Biochemist: How does a nanobody grip exposed strands that mix greasy side chains with polar groups needing hydrogen-bond partners? The target is a DUF424 family protein from a Candidatus Woesearchaeota archaeon.

Target: MFYYKIHESHAGYLIAACDKSICGKTLKSKGLEFHVNPRFYKDKTASPTQMKKLLQIASSANLIGKDVVQLAVDLGLIDKENVIKIQGIPHAQVVVVQL

Starting nanobody: EVQLQASGGGLVQAGGSLRLSCAASGRTFGISAMAWFRQAPGKEREFVTAIAWNPDVTSYTDSVKGRFTISRDNAKNTVYLEMNSLKPEDTAVYYCATTTNSNYYAWNRPDVYDYWGQGTQVTVSS

Modelled complex:
């Protein structure tokens, strides 16, 4: 299960989504600190099925977590080269719908 | 096409504090991170800290951890650097820069930054 929040910007809608289990944690790796901030990631919840639908219609996405990133990889929305790991946790920033 | 204006430098005694600001204007969409670099006389420009568009993602060089804090205000397209417990070795011109590179681990490399500010002098006396 996932948390997500929709952010409106001048470039369209961004979906920020994370695995529920890591929301609120701070991940640290190689001088980098990544806070999985509930104010950025947590507004609503989504099942895997609901998250697939959201990612297919979003303009872009910011994803943190093993399961949410894998779901986007399975959908073909992410090049593996754009996935980084922070404290072993996958993170990806993607453009989901582009024209 | 991005203009960066750094300010807030000055002269301060060792142990003191300063707050730097870097305001971005122009075509700022697509910026992935804003960073501070510094250059002391006769030395190479070195990475200090960076913050992603998402302000909860930061990176610091080891020598400033615990003393410097980067933050940003997205509504103002401005990044702040709070510098505490300043040491004479922090003396340098501080430059802010922006990149569209989304690989957080590349942010310590000057060559990934597209736009640079003029810099602001920080001098720490002993």
């Amino acid at each position: 299960m996932f948390y997500y929040k929709i952010h409106e910007s001048h470039a369209g809608y961004l979906i920020a989504a994370c695995d529920k289990s890591i929301c609120g944690k701070t991940l640290k790796s190689k001088g980098l600190e990544f806070h999985v901030n509930p104010r950025f990631y947590k507004d609503k919840t989504a099942s895997p099925t609901q998250m697939k639908k959201l990612l297919q219609i979003a303009s872009s996405a910011n994803l943190i977590g093993k399961d949410v990133v894998q779901l986007a990889v399975d959908l073909g929305l992410i090049d593996k080269e754009n996935v980084i790991k922070i404290q072993g946790i996958p993170h990806a920033q993607v453009v989901v719908v582009q024209l | 096409e991005v203009q960066l204006q750094a300010s807030g430098g000055g002269l301060v005694q060792a142990g003191g504090s300063l707050r730097l600001s870097c305001a971005a204007s122009g075509r700022t969409f697509g910026i992935s991170a804003m960073a501070w670099f510094r250059q002391a006389p006769g030395k190479e420009r070195e990475f200090v800290t960076a913050i992603a568009w998402n302000p909860d993602v930061t990176s610091y060089t080891d020598s400033v951890k615990g003393r410097f804090t980067i933050s940003r205000d997205n509504a103002k397209n401005t990044v702040y650097l709070e510098m505490n417990s300043l040491k004479p070795e922090d003396t340098a011109v501080y430059y802010c820069a922006t990149t569209t590179n989304s690989n957080y681990y590349a942010w310590n490399r000057p060559d990934v930054y597209d736009y640079w500010g003029q810099g602001t002098q920080v001098t720490v006396s002993s």

Structural biologist: Every structure and binding effect here is computed, not measured. Numbering is sequential along each chain, without an antibody scheme. Edited residues are the binder's, and their contact partners are the target's.

Biochemist: Take T58N with Y104L. Thr58 in CDR2 pairs backbones with Glu33. Tyr104 in CDR3 touches Leu32, Phe34, Ile84 and Ile86 and hydrogen-bonds to His91 and Gln93. Tighter or looser?

Structural biologist: Looser, as predicted, with no reliable pose. Leucine cannot make tyrosine's hydrogen bonds, though either edit could be responsible.

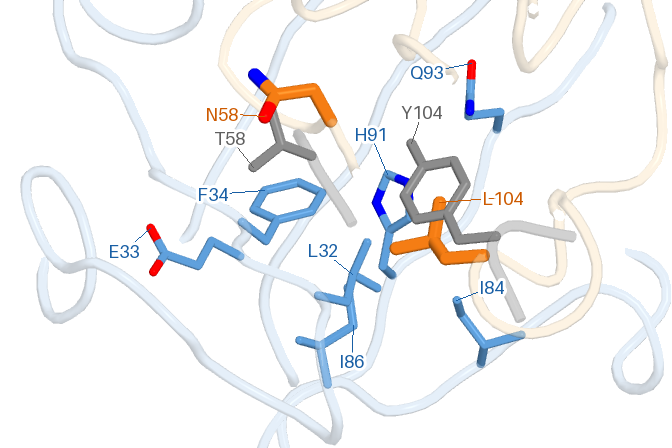
Y104L and T58N near target Glu33, Phe34 and His91, with old side chains gray, new ones orange and target residues blue. The close-ups each come from a single predicted structure, whose polar contacts are dashed; the text counts only contacts that most of the models share.

Biochemist: Would N54R with Y104T mature affinity? Asn54 in CDR2 only grazes Phe40 and Tyr41.

Structural biologist: No, predicted affinity erodes, and placement is uncertain. Threonine may be too short to replace Tyr104.

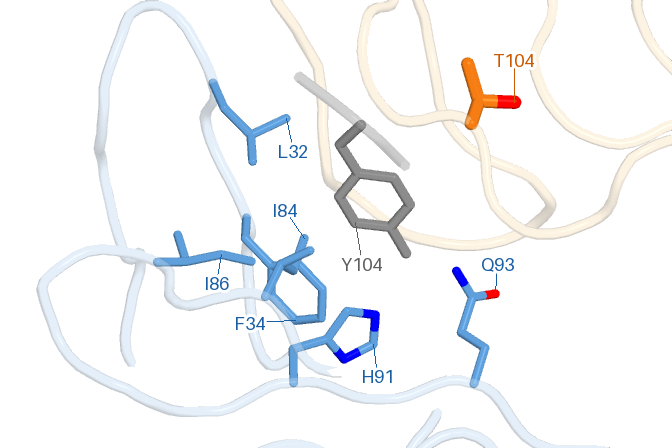
Y104T laid onto the earlier pose, near target Phe34, His91 and Gln93.

Biochemist: What is expected of Y105L with A106G, in CDR3? Tyr105 touches Lys30, Leu32 and Ile84 and hydrogen-bonds to Ser29 and the Lys85 backbone. Ala106 has no steady partner.

Structural biologist: Probably diminished binding, without a dependable pose. Leucine lacks the hydroxyl, and glycine may loosen the loop.

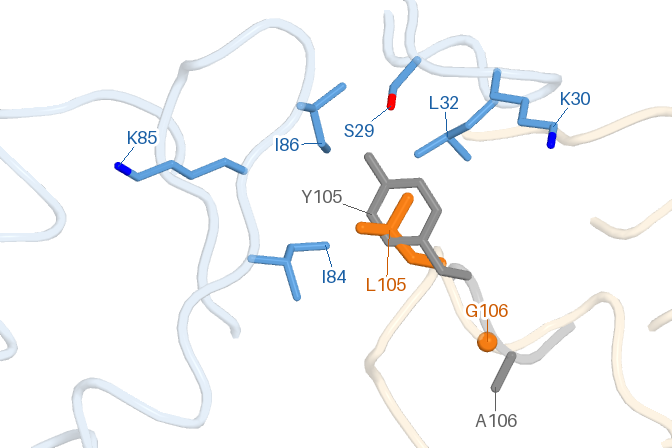
Y105L and A106G near target Ser29, Leu32 and Lys85.

Biochemist: Is N54H with Y105M, at those same positions, favourable?

Structural biologist: Unfavourable in the prediction, with docking unresolved. Methionine may poorly replace a hydrogen-bonding ring, but the edits are inseparable.

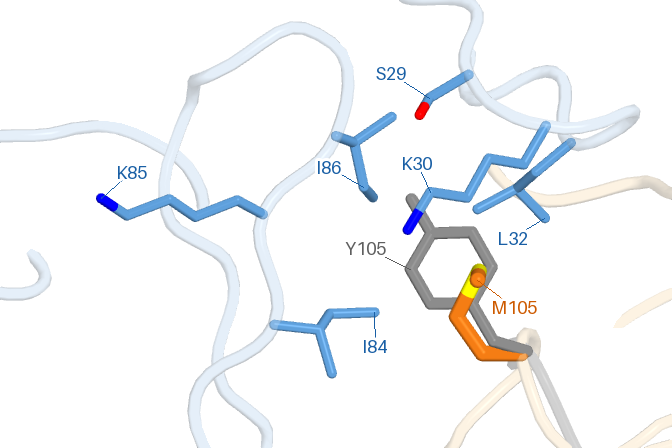
Y105M laid onto the earlier pose, near target Ser29, Ile84 and Lys85.

Biochemist: Does D56T with S102F bind more tightly? Asp56 in CDR2 pairs backbones with His35 and hydrogen-bonds to Asn37. Ser102 in CDR3 brushes Gln93.

Structural biologist: More loosely, by prediction, and no pose is trustworthy. Lost charge or added bulk might explain it.

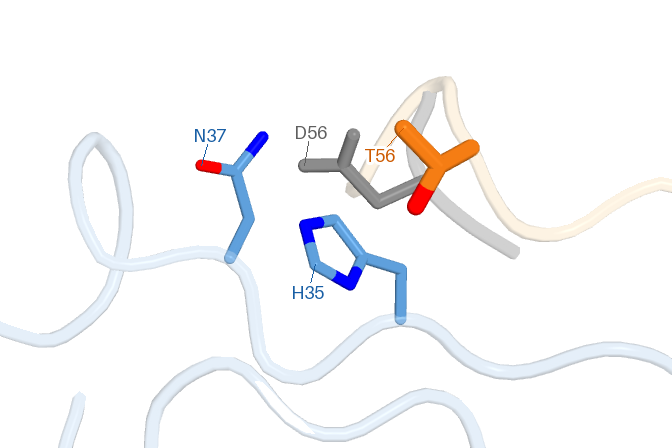
D56T beside target His35 and Asn37.

Biochemist: Would T58W with W107Y mature affinity? Thr58 pairs with Glu33, while Trp107 in CDR3 makes no lasting contact.

Structural biologist: No, computed affinity falls. Without a credible pose, the cause stays open.

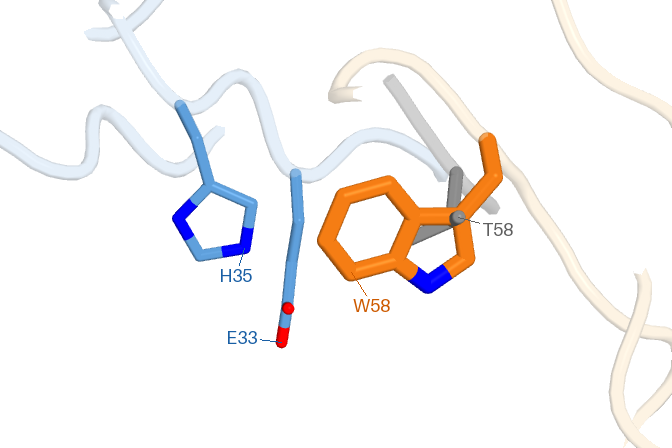
T58W beside target Glu33 and His35.

Biochemist: And the expected outcome of I31L with S59R? Ile31 in CDR1 has no steady partner, and Ser59 in CDR2 touches Leu32.

Structural biologist: Probably much improved binding, so this mutant becomes the incumbent. Binder Leu31 reaches Gln93, and Arg59 still lies against Leu32. Added packing or positive charge could help, but neither edit is isolated.

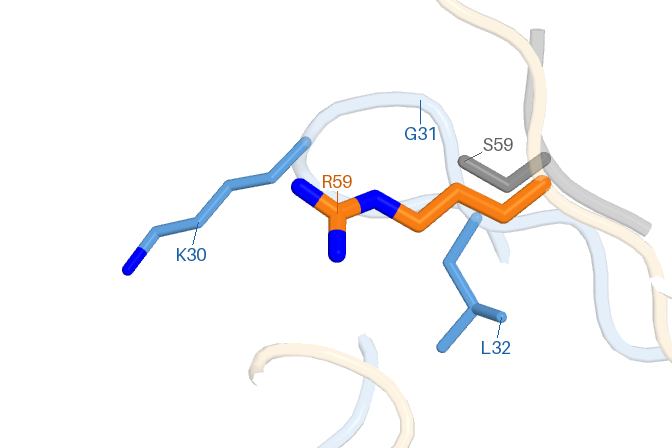
S59R beside target Lys30, Gly31 and Leu32.

Biochemist: On that incumbent, is Y104F favourable? Tyr104 still hydrogen-bonds to His91 and Gln93.

Structural biologist: Strongly unfavourable in the model, with no convincing pose. Only the hydroxyl is removed, suggesting that its hydrogen bonds position the ring in this greasy patch.

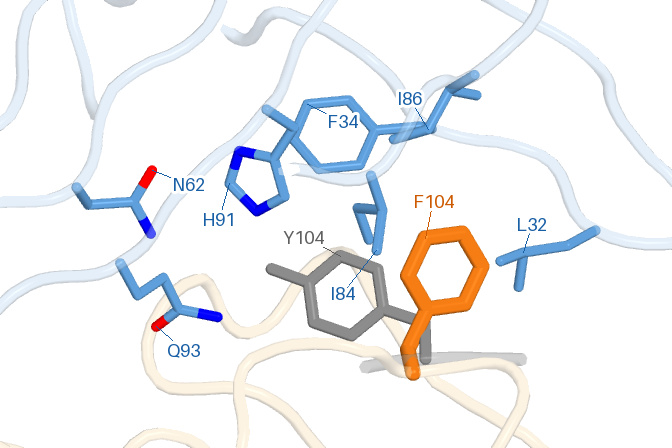
Y104F near target Phe34, His91 and Gln93.

Biochemist: Asn54 now rests on Phe40. Is N54Y tighter or looser?

Structural biologist: Looser, as modelled. Tyr54 also touches Phe40, but binder Tyr104 stops packing against Gln93. The larger ring may shift the fit without gaining a partner.

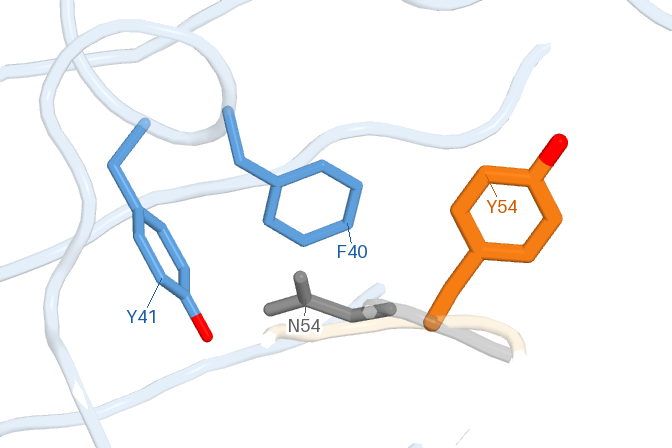
N54Y beside target Phe40 and Tyr41.

Biochemist: Would Y105F mature affinity? Tyr105 still bonds to Ser29 and Lys85.

Structural biologist: No, predicted affinity erodes. The ring touches Ser29, Lys30, Leu32 and now Ile86 instead of Ile84, but both hydrogen bonds vanish. Packing apparently cannot replace them.

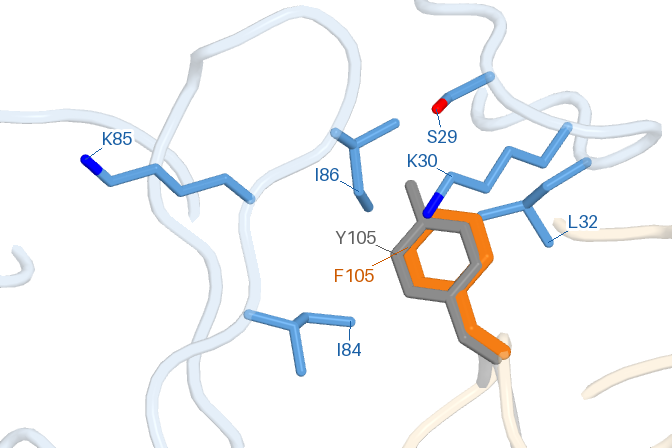
Y105F near target Ser29, Lys85 and Ile86.

Biochemist: What is expected when Y105L alone replaces that tyrosine?

Structural biologist: Probably diminished binding. Leu105 holds no steady contact, and binder Tyr104 loses its packing against Gln93. Leucine seems too short here.

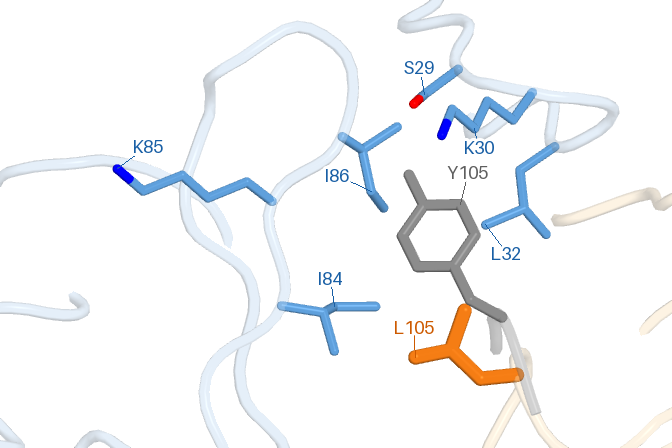
Y105L near target Ser29, Leu32 and Ile84.

Biochemist: Is D56E with Y105W favourable? It enlarges the partners of Asn37 and Ser29.

Structural biologist: Very unfavourable by prediction, with no settled pose. Either larger side chain could misplace its hydrogen-bonding group.

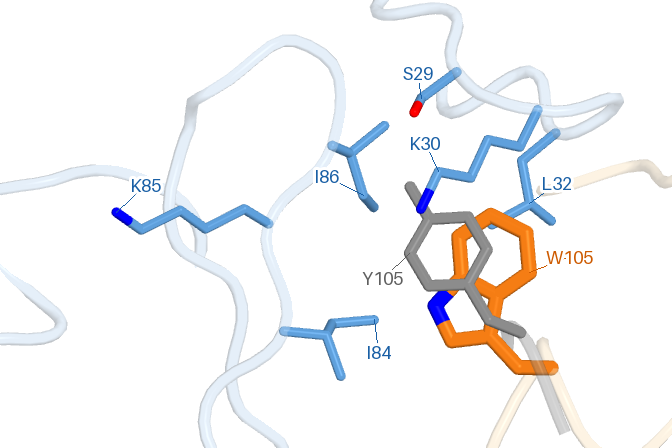
Y105W near target Ser29, Lys30 and Lys85.

Biochemist: Ser102 now packs against Gln93. Does S102T with Y105Q bind more tightly than the incumbent?

Structural biologist: Far more loosely, the model says, and placement is unreliable. Glutamine offers hydrogen bonds without a ring, which may not suffice, though threonine could share the blame.

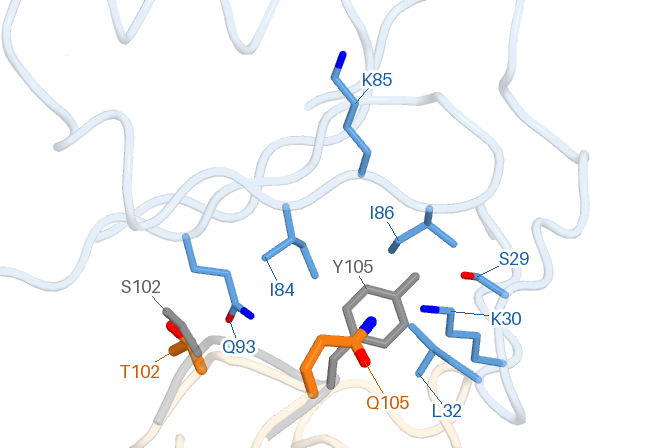
Y105Q and S102T near target Ser29, Lys85 and Gln93.

Biochemist: Would S32A with T58F mature affinity? Binder Ser32 in CDR1 has no steady partner, and Thr58 pairs backbones with Glu33.

Structural biologist: Yes, predicted affinity matures, and both edits join the incumbent. Phe58 keeps the backbone bond and also lies against Glu33, while Ala32 stays out of contact. The added packing plausibly helps, but an indirect effect of alanine remains possible.

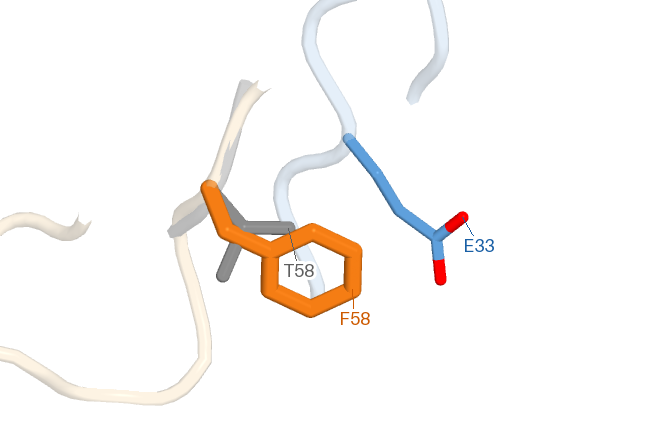
T58F beside target Glu33.

Biochemist: What is expected of R59E? Arg59 now touches Gly31 and Leu32.

Structural biologist: Probably much diminished binding. Glu59 touches the same residues, so the contacts don't explain it. Charge reversal, perhaps felt by target Glu33, is a possible cause.

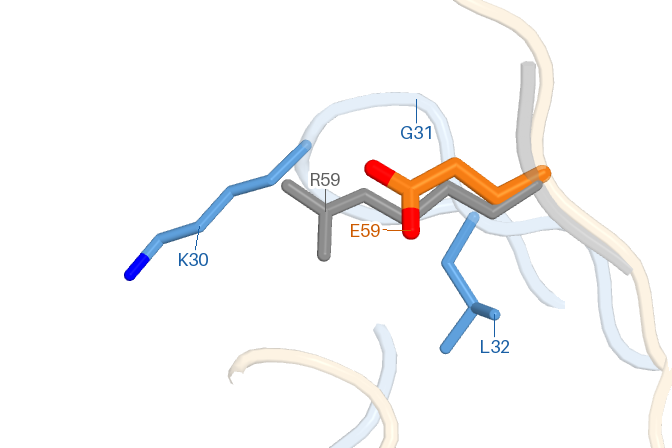
R59E beside target Lys30, Gly31 and Leu32.

Biochemist: Is D56H favourable? Asp56 packs against and bonds to both His35 and Asn37.

Structural biologist: Strongly unfavourable, as computed. His56 keeps both hydrogen bonds but stops packing against His35, which binder Phe58 now touches. Aspartate's compact, charged shape may matter.

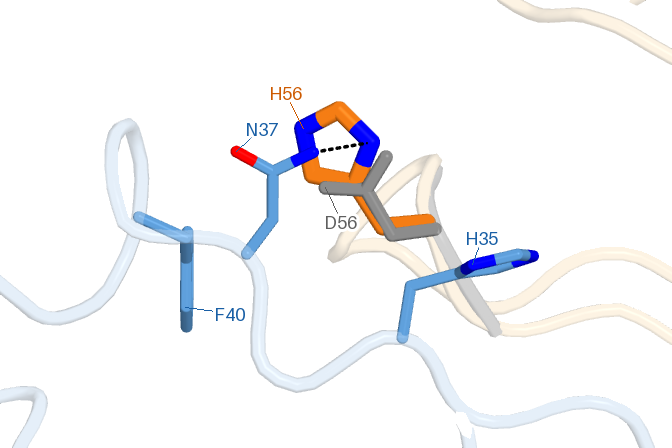
D56H near target His35, Asn37 and Phe40.

Biochemist: Arg27 in CDR1 makes no lasting target contact. Is R27N tighter or looser?

Structural biologist: Much looser in the prediction. Asn27 has no partner either, yet CDR2 contacts shift: Trp53 loses Phe40, Asp56 stops packing against Asn37, Arg59 loses Gly31, and Pro55 gains Phe40. The effect looks indirect, perhaps through loop shape or charge.

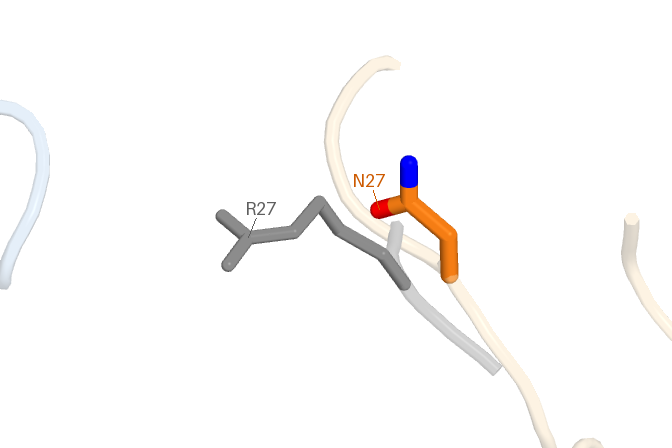
R27N with the old binder laid onto the new pose and no target residue close enough to draw.

Biochemist: Would P55F mature affinity? In the incumbent, Pro55 of CDR2 has no steady partner.

Structural biologist: Yes, modelled affinity rises, and the edit is kept. Phe55 packs against Phe34, Phe40, His91 and Gln93. Binder Trp53 and Asn54 lose Phe40, and Asp56 stops packing against Asn37, but filling this aromatic patch seems to outweigh those losses.

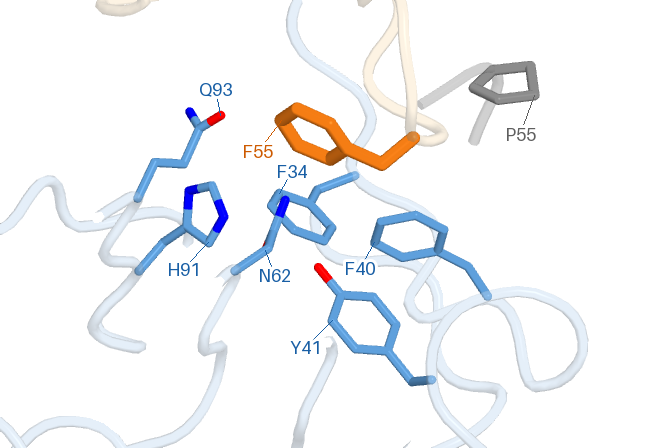
P55F with the old binder laid onto the new pose, near target Phe34, Phe40, His91 and Gln93.

Biochemist: Which design is best overall?

Structural biologist: The one carrying I31L, S32A, P55F, T58F and S59R. It is predicted to bind far better than the start, with a confidently modelled interface.

Final nanobody: EVQLQASGGGLVQAGGSLRLSCAASGRTFGLAAMAWFRQAPGKEREFVTAIAWNFDVFRYTDSVKGRFTISRDNAKNTVYLEMNSLKPEDTAVYYCATTTNSNYYAWNRPDVYDYWGQGTQVTVSS

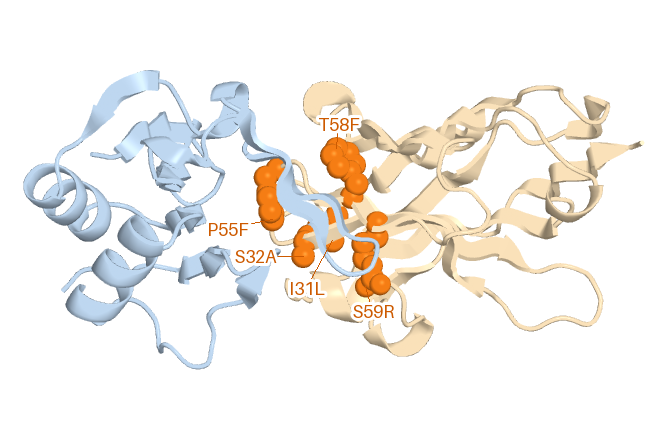
The final complex, with the target pale blue, the binder pale orange and side chains that differ from the start as orange spheres.

Biochemist: So what does this target want from a binder?

Structural biologist: The predictions favour tyrosines at binder 104 and 105, with rings against target Leu32 and Ile84 and hydroxyls available to His91, Ser29 and the Lys85 backbone. In CDR2, the backbones of Asp56, Phe58 and Tyr60 pair with target His35, Glu33 and Gly31. Along that stretch, the predictions favour an aromatic ring at 55 to meet Phe34 and Phe40, aspartate at 56 beside Asn37, and arginine over glutamate at 59. Phe58, Leu31 and Ala32 are supported only as parts of paired edits. They argue against replacing either CDR3 tyrosine, even with phenylalanine, against enlarging Asn54, and against assuming that Arg27 is dispensable because it lacks a target contact.